# Fitting a nanobody to a sulfur carrier protein

A tyrosine sits on a loop of the molybdopterin synthase sulfur carrier subunit from Flavobacteriaceae, beside a serine, a glutamate and a patch of hydrophobic strand residues. That surface is our target, and the binder is a nanobody. Every structure and binding outcome here is computed by a prediction model, not measured.

Target sequence: MKCNLLLFGIAAEIVGTNELTIDIVKDSNVLGLKKILIDTYVGFKNVDQFAIAVNESYASDETVIEKNDIIAIIPPVSGG

Starting nanobody: EVQLVESGGGLVQAGGSLRLSCAASGSISSIMIMGWYRQAPGKQRVVVASIFRSGSTYYSNSVKGRFTISRDNAKNTVYLQMNSLKPEDTAVYYCWLSDTDRDEYWGQGTQVTVSS

Computed backbone of the complex, before any changes:
Amino acid sequence: MKCNLLLFGIAAEIVGTNELTIDIVKDSNVLGLKKILIDTYVGFKNVDQFAIAVNESYASDETVIEKNDIIAIIPPVSGG
Amino acid sequence: EVQLVESGGGLVQAGGSLRLSCAASGSISSIMIMGWYRQAPGKQRVVVASIFRSGSTYYSNSVKGRFTISRDNAKNTVYLQMNSLKPEDTAVYYCWLSDTDRDEYWGQGTQVTVSS
Repeated sequence: MKCNLLLFGIAAEIVGTNELTIDIVKDSNVLGLKKILIDTYVGFKNVDQFAIAVNESYASDETVIEKNDIIAIIPPVSGG
Repeated sequence: EVQLVESGGGLVQAGGSLRLSCAASGSISSIMIMGWYRQAPGKQRVVVASIFRSGSTYYSNSVKGRFTISRDNAKNTVYLQMNSLKPEDTAVYYCWLSDTDRDEYWGQGTQVTVSS
């Protein structure tokens, strides 16, 4: 299934864009997304320190991601 | 074009309270997220709290239970109520926001000093 990432600050620098559509396994949660990001981008080694929001609502690792959800990835420190 | 104006900083004794305000003005798209970062001398600027236009809030572990973020969408203003202040809360506090085009804006900072 597809979901959309909105990438802020250093998250955008890590990925190379401020917006990205990715495929994830159906019924994945935020924890599963974090694992994909760690496996794909070395800059997300410490992704647990980032704030993750699903559809403009801050989410926990257990929050299930649904098709076409918009996921905001907000770094814990200011980027440059 | 877009201006963020912080207010409410100052000197306060440990255990006291301060309320920060930040108003956004200018040619700005709908504001998705607003928040506060702080920077102590010699440290990185780190997140304190943020709030989506939906009302969903985030707090760093160091301020949970003591600080409350709120926003007034009609006034494009974000507030930070800081209670039970500690000397380690001493920092320059920066207002931050991002609009729906993901443009980011920062305030000039307001000093908060907590004395023992």

Numbering runs sequentially along each chain, not by an antibody scheme. Initially, the binder's CDR2 covers target E56 to Y58, its CDR3 reaches target L6, F8 and E19, and its framework holds target P75 to S78. Each candidate mutates the best design so far, called the reference. Mutations always belong to the binder.

1. Would M32->I/Y58->R/S98->D/R102->K make the binder better? Binder M32 rests on target L6 and F8, binder Y58 on target A51 and Y58, and S98 on target F8. R102 touches target L6 and forms a salt bridge with E19. Probably not; predicted binding is worse. The model cannot place this candidate confidently, so no contacts point to a culprit.

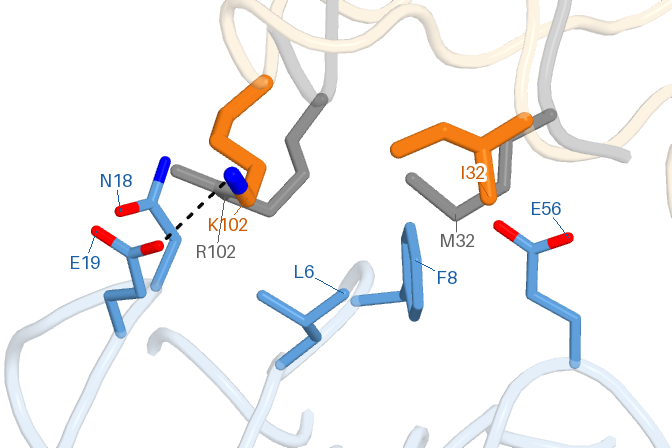
R102->K and M32->I near target L6, F8, E19 and E56, with old side chains gray, new ones orange and target residues blue. Throughout, dashed lines are the polar contacts of just the one model drawn; the text follows the consensus of the predictions, so the two can differ.

2. Would Y58->K/S98->G/R102->G hurt binding? These residues meet target A51 and Y58, F8, and L6 and E19, respectively. No, it is predicted to help, and this becomes the reference. Binder K58 keeps the tyrosine's partners, G98 only grazes target F8, and the G102 backbone hydrogen-bonds to target N18. Binder M32 picks up target E56 and I33 picks up I74, although D101 now lies near the like-charged target E19. The glycines may let CDR3 settle more comfortably.

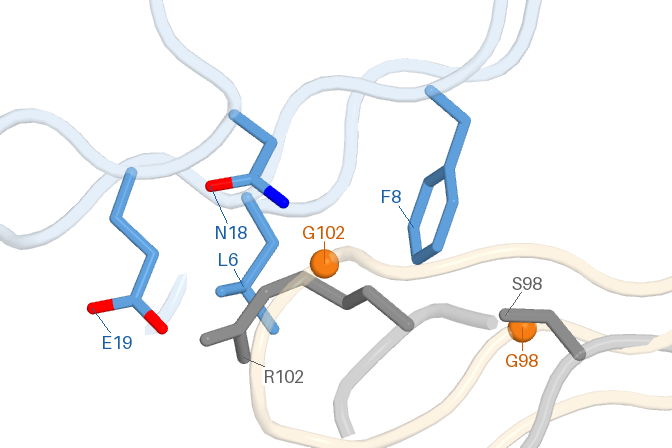
R102->G and S98->G beside target L6, F8, N18 and E19.

3. Assume F52->L/K58->Y/T100->R goes in: does predicted binding drop? In CDR2, F52 nestles among target A53, E56, Y58, A72 and I74, while K58 lies against target A51 and Y58. T100 skims target L6. Yes, it is predicted to drop. L52 touches target S57 but loses A72 and I74, and position 58 keeps its partners. R100 pairs with target E56 while binder R53 lets go of it, so the new salt bridge may merely replace an old one.

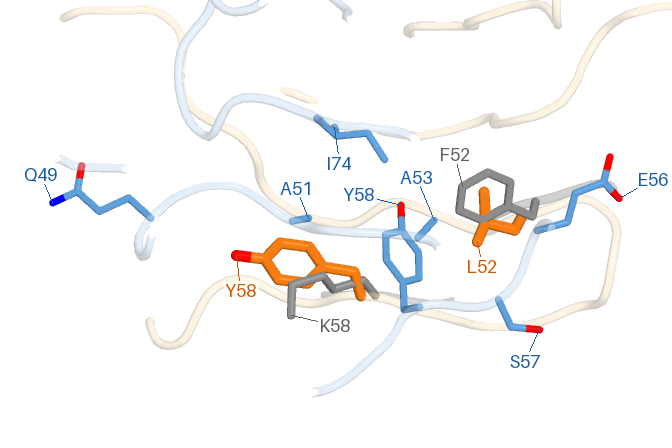
F52->L and K58->Y with target A51, A53, E56, Y58 and I74.

4. How does F52->I/G102->D rate for binding? F52 fills the patch around target A53, and G102 bonds through its backbone to target N18. Very harmful, by prediction, with no reliable binding geometry. Losing the ring could cost packing, and an aspartate could repel target E19, but the effects cannot be separated.

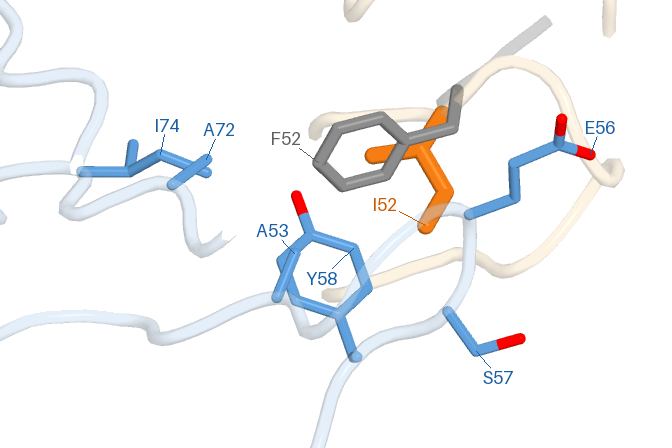
F52->I among target A53, E56, Y58, A72 and I74.

5. Would F52->Y alone improve the binder? The existing ring reaches from target E56 and Y58 across A53 to A72 and I74. Probably not; it looks worse in the model. Y52 loses target A72 and I74, and binder I33 also loses I74. The added hydroxyl may be a poor match for this hydrophobic corner.

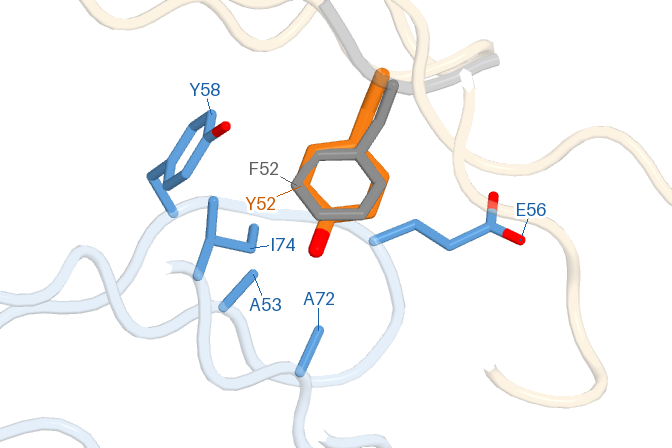
F52->Y with target A53, E56, Y58, A72 and I74.

6. Would S50->F/R53->H/G102->W weaken the grip? Binder S50 hydrogen-bonds to target Y58, R53 forms a salt bridge with target E56, and G102 bonds to target N18. Yes, it is predicted to hurt badly, and the docking becomes uncertain. Large rings replacing small residues may crowd the interface.

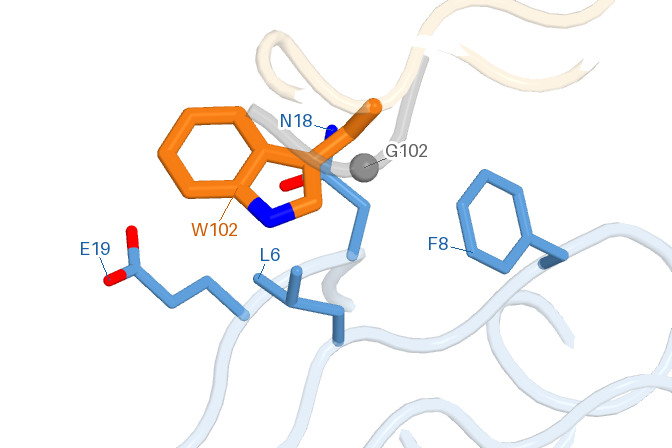
G102->W near target L6, F8, N18 and E19.

7. With D101->R/D103->N, is binding expected to fall? Both CDR3 aspartates hydrogen-bond to target N18, D101 through its backbone, and D101 sits close to target E19. No, it is predicted to rise, giving a new reference. R101 lies along target E19 and forms a salt bridge with it, while N103 just brushes target F8. Turning repulsion into attraction is a plausible reason, though neither mutation is tested alone.

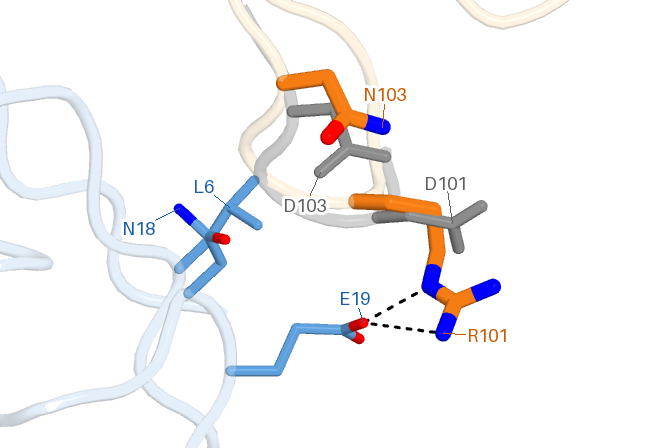
D101->R and D103->N beside target L6, N18 and E19.

8. What is the verdict on R53->P/T57->F/G102->K? R53 pairs with target E56, T57 scarcely reaches target Y58, and G102 holds target N18. Most likely very harmful: the prediction offers no dependable complex. Proline removes a charge and constrains CDR2, while lysine replaces a flexible glycine, and either could matter.

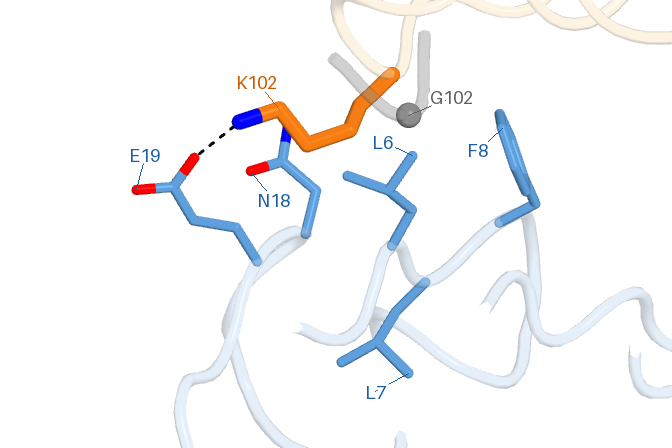
G102->K near target L6, F8, N18 and E19.

9. Would S56->L/G102->H make a better binder? Binder S56 touches target S57 and hydrogen-bonds to the backbone of target Y58, while G102 bonds to target N18. Probably not; predicted binding is far worse, with no trustworthy placement. Leucine lacks serine's hydroxyl, and histidine may crowd the CDR3 loop.

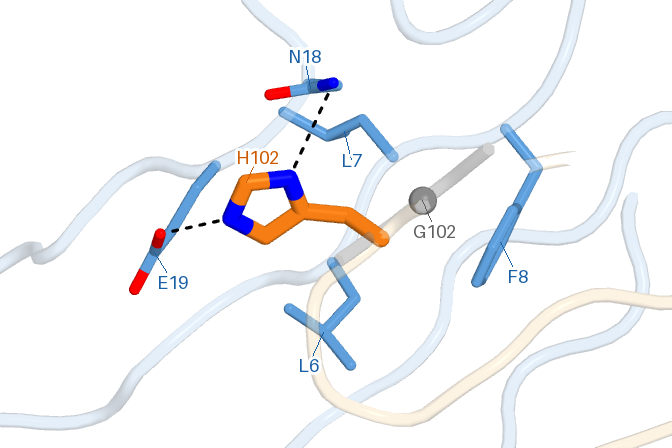
G102->H near target L6, F8, N18 and E19.

10. Would I33->V/F52->W/S54->T/T100->S do damage? I33 touches target I74, and F52 contacts target A53, E56, Y58 and I74. S54 bonds to the backbone of target E56, and T100 grazes target L6 and E19. No, it should help, says the model, and this is the next reference. W52 adds target A72 and a hydrogen bond to target Y58, while T54 keeps its bond and also leans on E56. V33 and S100 make only faint contact, and M32 leaves target L6. A fuller CDR2 fit may explain the gain, though the credit belongs to the group.

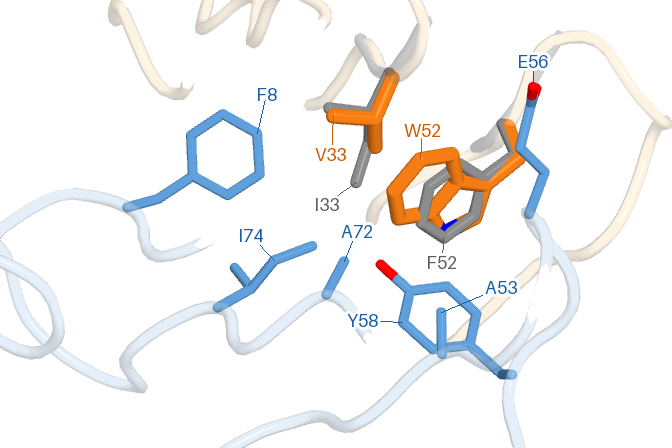
F52->W and I33->V with target F8, A53, E56, Y58, A72 and I74.

11. Suppose we introduce W52->F/T57->A/G98->V/G102->I: does predicted binding drop? W52 fills its patch and bonds to target Y58, T57 skims that tyrosine, G98 skims target F8, and G102 bonds to target N18. Yes, it is predicted to drop sharply. V98, I102 and M32 all gain contact with target F8, and A57 stays peripheral. But F52 loses target A72 and the hydrogen bond, and both the N18 bond and R101's salt bridge disappear. The extra hydrophobic contact apparently cannot compensate.

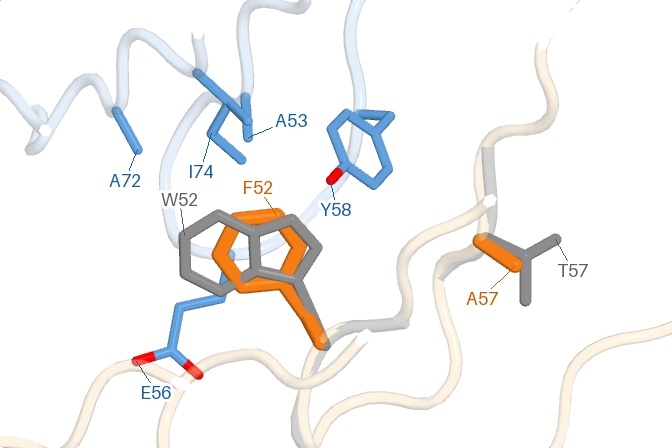
W52->F and T57->A near target A53, E56, Y58, A72 and I74.

12. How does G102->R rate by itself? The glycine's contact is its backbone bond to target N18. Strongly harmful, according to the prediction. R102 spreads over target L6, N18 and E19 and forms a salt bridge with E19, but the backbone bond goes, as does R101's bridge. Glycine probably permits a loop shape that side chains disturb, consistent with every other replacement tried here.

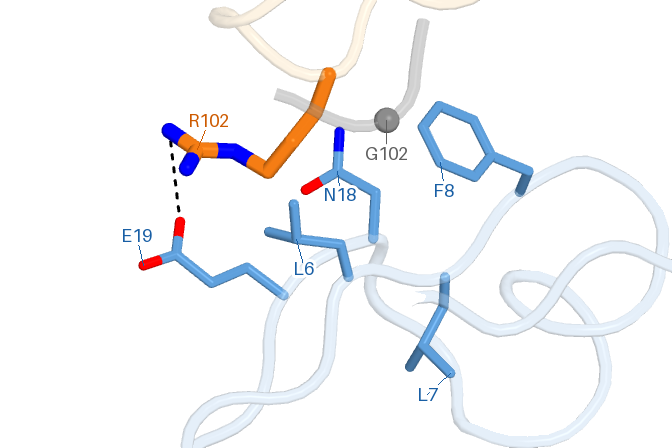
G102->R with target L6, F8, N18 and E19.

13. Would S50->Y/T54->V/T57->Y/D99->G improve things? S50 hydrogen-bonds to target Y58 and T54 to the backbone of target E56. T57 grazes target Y58, and D99 grazes target L6 and F8. Probably not; the predicted result is much worse. Y50 reaches target I74 and V54 still touches E56, but both hydrogen bonds vanish, and binder S56 slips off target S57. Y57 and G99 remain marginal. The small hydroxyl side chains may be what positions CDR2.

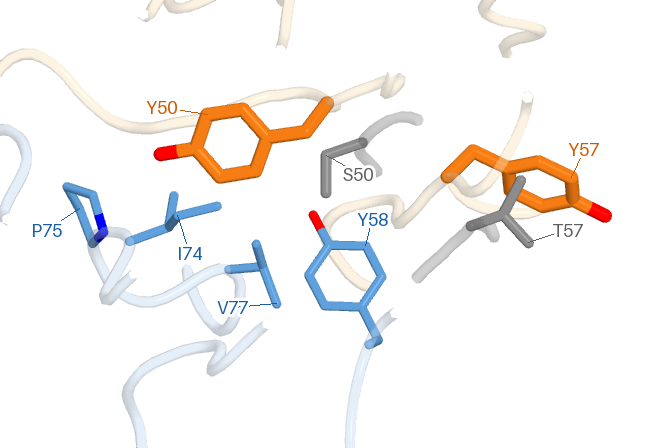
S50->Y and T57->Y near target Y58, I74, P75 and V77.

14. Would T57->I hurt? This CDR2 threonine makes only glancing contact with target Y58. No, the model expects no real effect, and the reference stays. Isoleucine is just as detached, so its hydrophobic surface likely has little to bury.

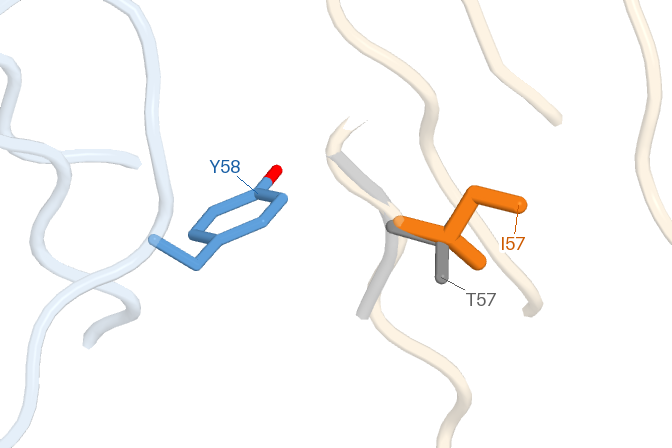
T57->I beside target Y58.

15. Given N103->V, is binding expected to decline? N103 in CDR3 hardly reaches target F8. No, it is predicted to stay level, leaving the reference in place. Valine makes the same faint contact, suggesting that polarity matters little here.

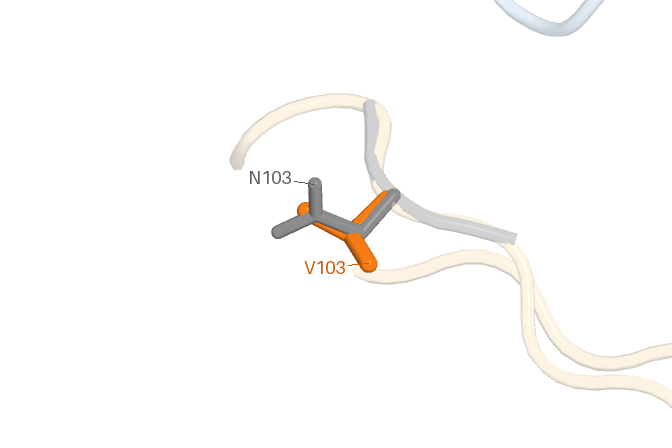
N103->V, with no target residue close enough to draw.

16. How should we rate M32->H? This CDR1 methionine currently rests against target E56. Beneficial, the model predicts, and it becomes the reference. H32 only brushes target E56, but binder I31 now meets E56, V33 meets target I74, and E104 meets target F8. Meanwhile W52 loses I74 and R53 loses its salt bridge. These trades do not clearly explain the gain.

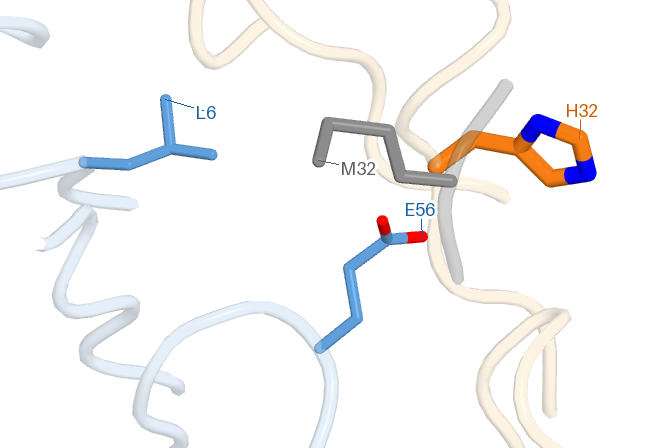
M32->H near target L6 and E56.

17. Would N103->P make the binder better? The asparagine lightly touches target F8. Probably not; it looks far worse in the prediction. P103 has no lasting target contact, R101 loses its bridge to target E19, and G102 loses its bond to target N18. Since valine is tolerated, proline's backbone constraint is the likely problem.

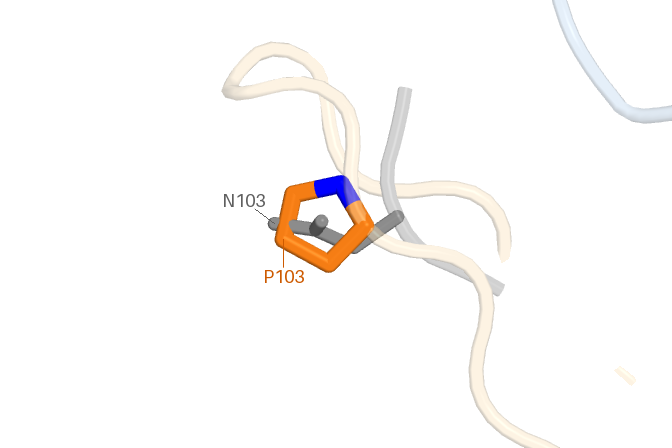
N103->P, with no target residue near enough to show.

18. Would K58->Y loosen binding? Binder K58 lies against target A51 and Y58. No, the predicted effect is negligible, so the lysine stays. Tyrosine keeps the same partners, suggesting that either side chain supplies enough nonpolar surface.

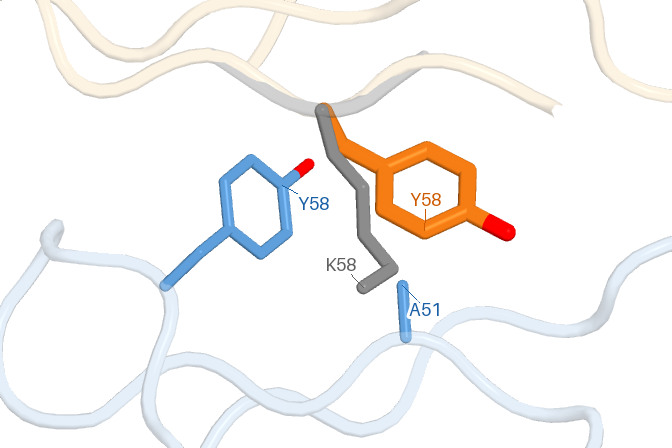
K58->Y against target A51 and Y58.

The best design is candidate 16, which also carries the mutations from candidates 2, 7 and 10. It is predicted to bind far better than the start, with a confidently modelled interface.

Final nanobody: EVQLVESGGGLVQAGGSLRLSCAASGSISSIHVMGWYRQAPGKQRVVVASIWRTGSTKYSNSVKGRFTISRDNAKNTVYLQMNSLKPEDTAVYYCWLGDSRGNEYWGQGTQVTVSS

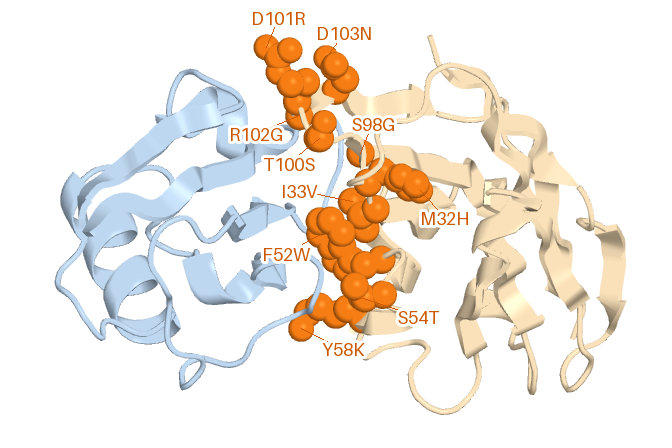
The whole final complex, with the target pale blue, the binder pale orange and side chains that differ from the start as orange spheres.

So what does this target want? Around target E56 to Y58, the predictions favor a large aromatic at binder position 52, with tryptophan in the best design, and small hydroxyl side chains at 50, 54 and 56. Binder position 58 accepts lysine or tyrosine, and histidine beats methionine at 32. Near target N18 and E19, they favor arginine at binder 101 followed by glycine at 102. Binder W96 and E104 cover target F8, while framework Y37, R45, V47 and W106 hold target P75 to S78, though none of these is tested by mutation.

The predictions argue against replacing binder G102, or putting tyrosine at 52 or proline at 103. Less directly, they disfavor aliphatic residues at 52, bulky rings at 50 and an acid facing target E19. They show no gain from extra hydrophobicity at the peripheral binder positions 57 and 103.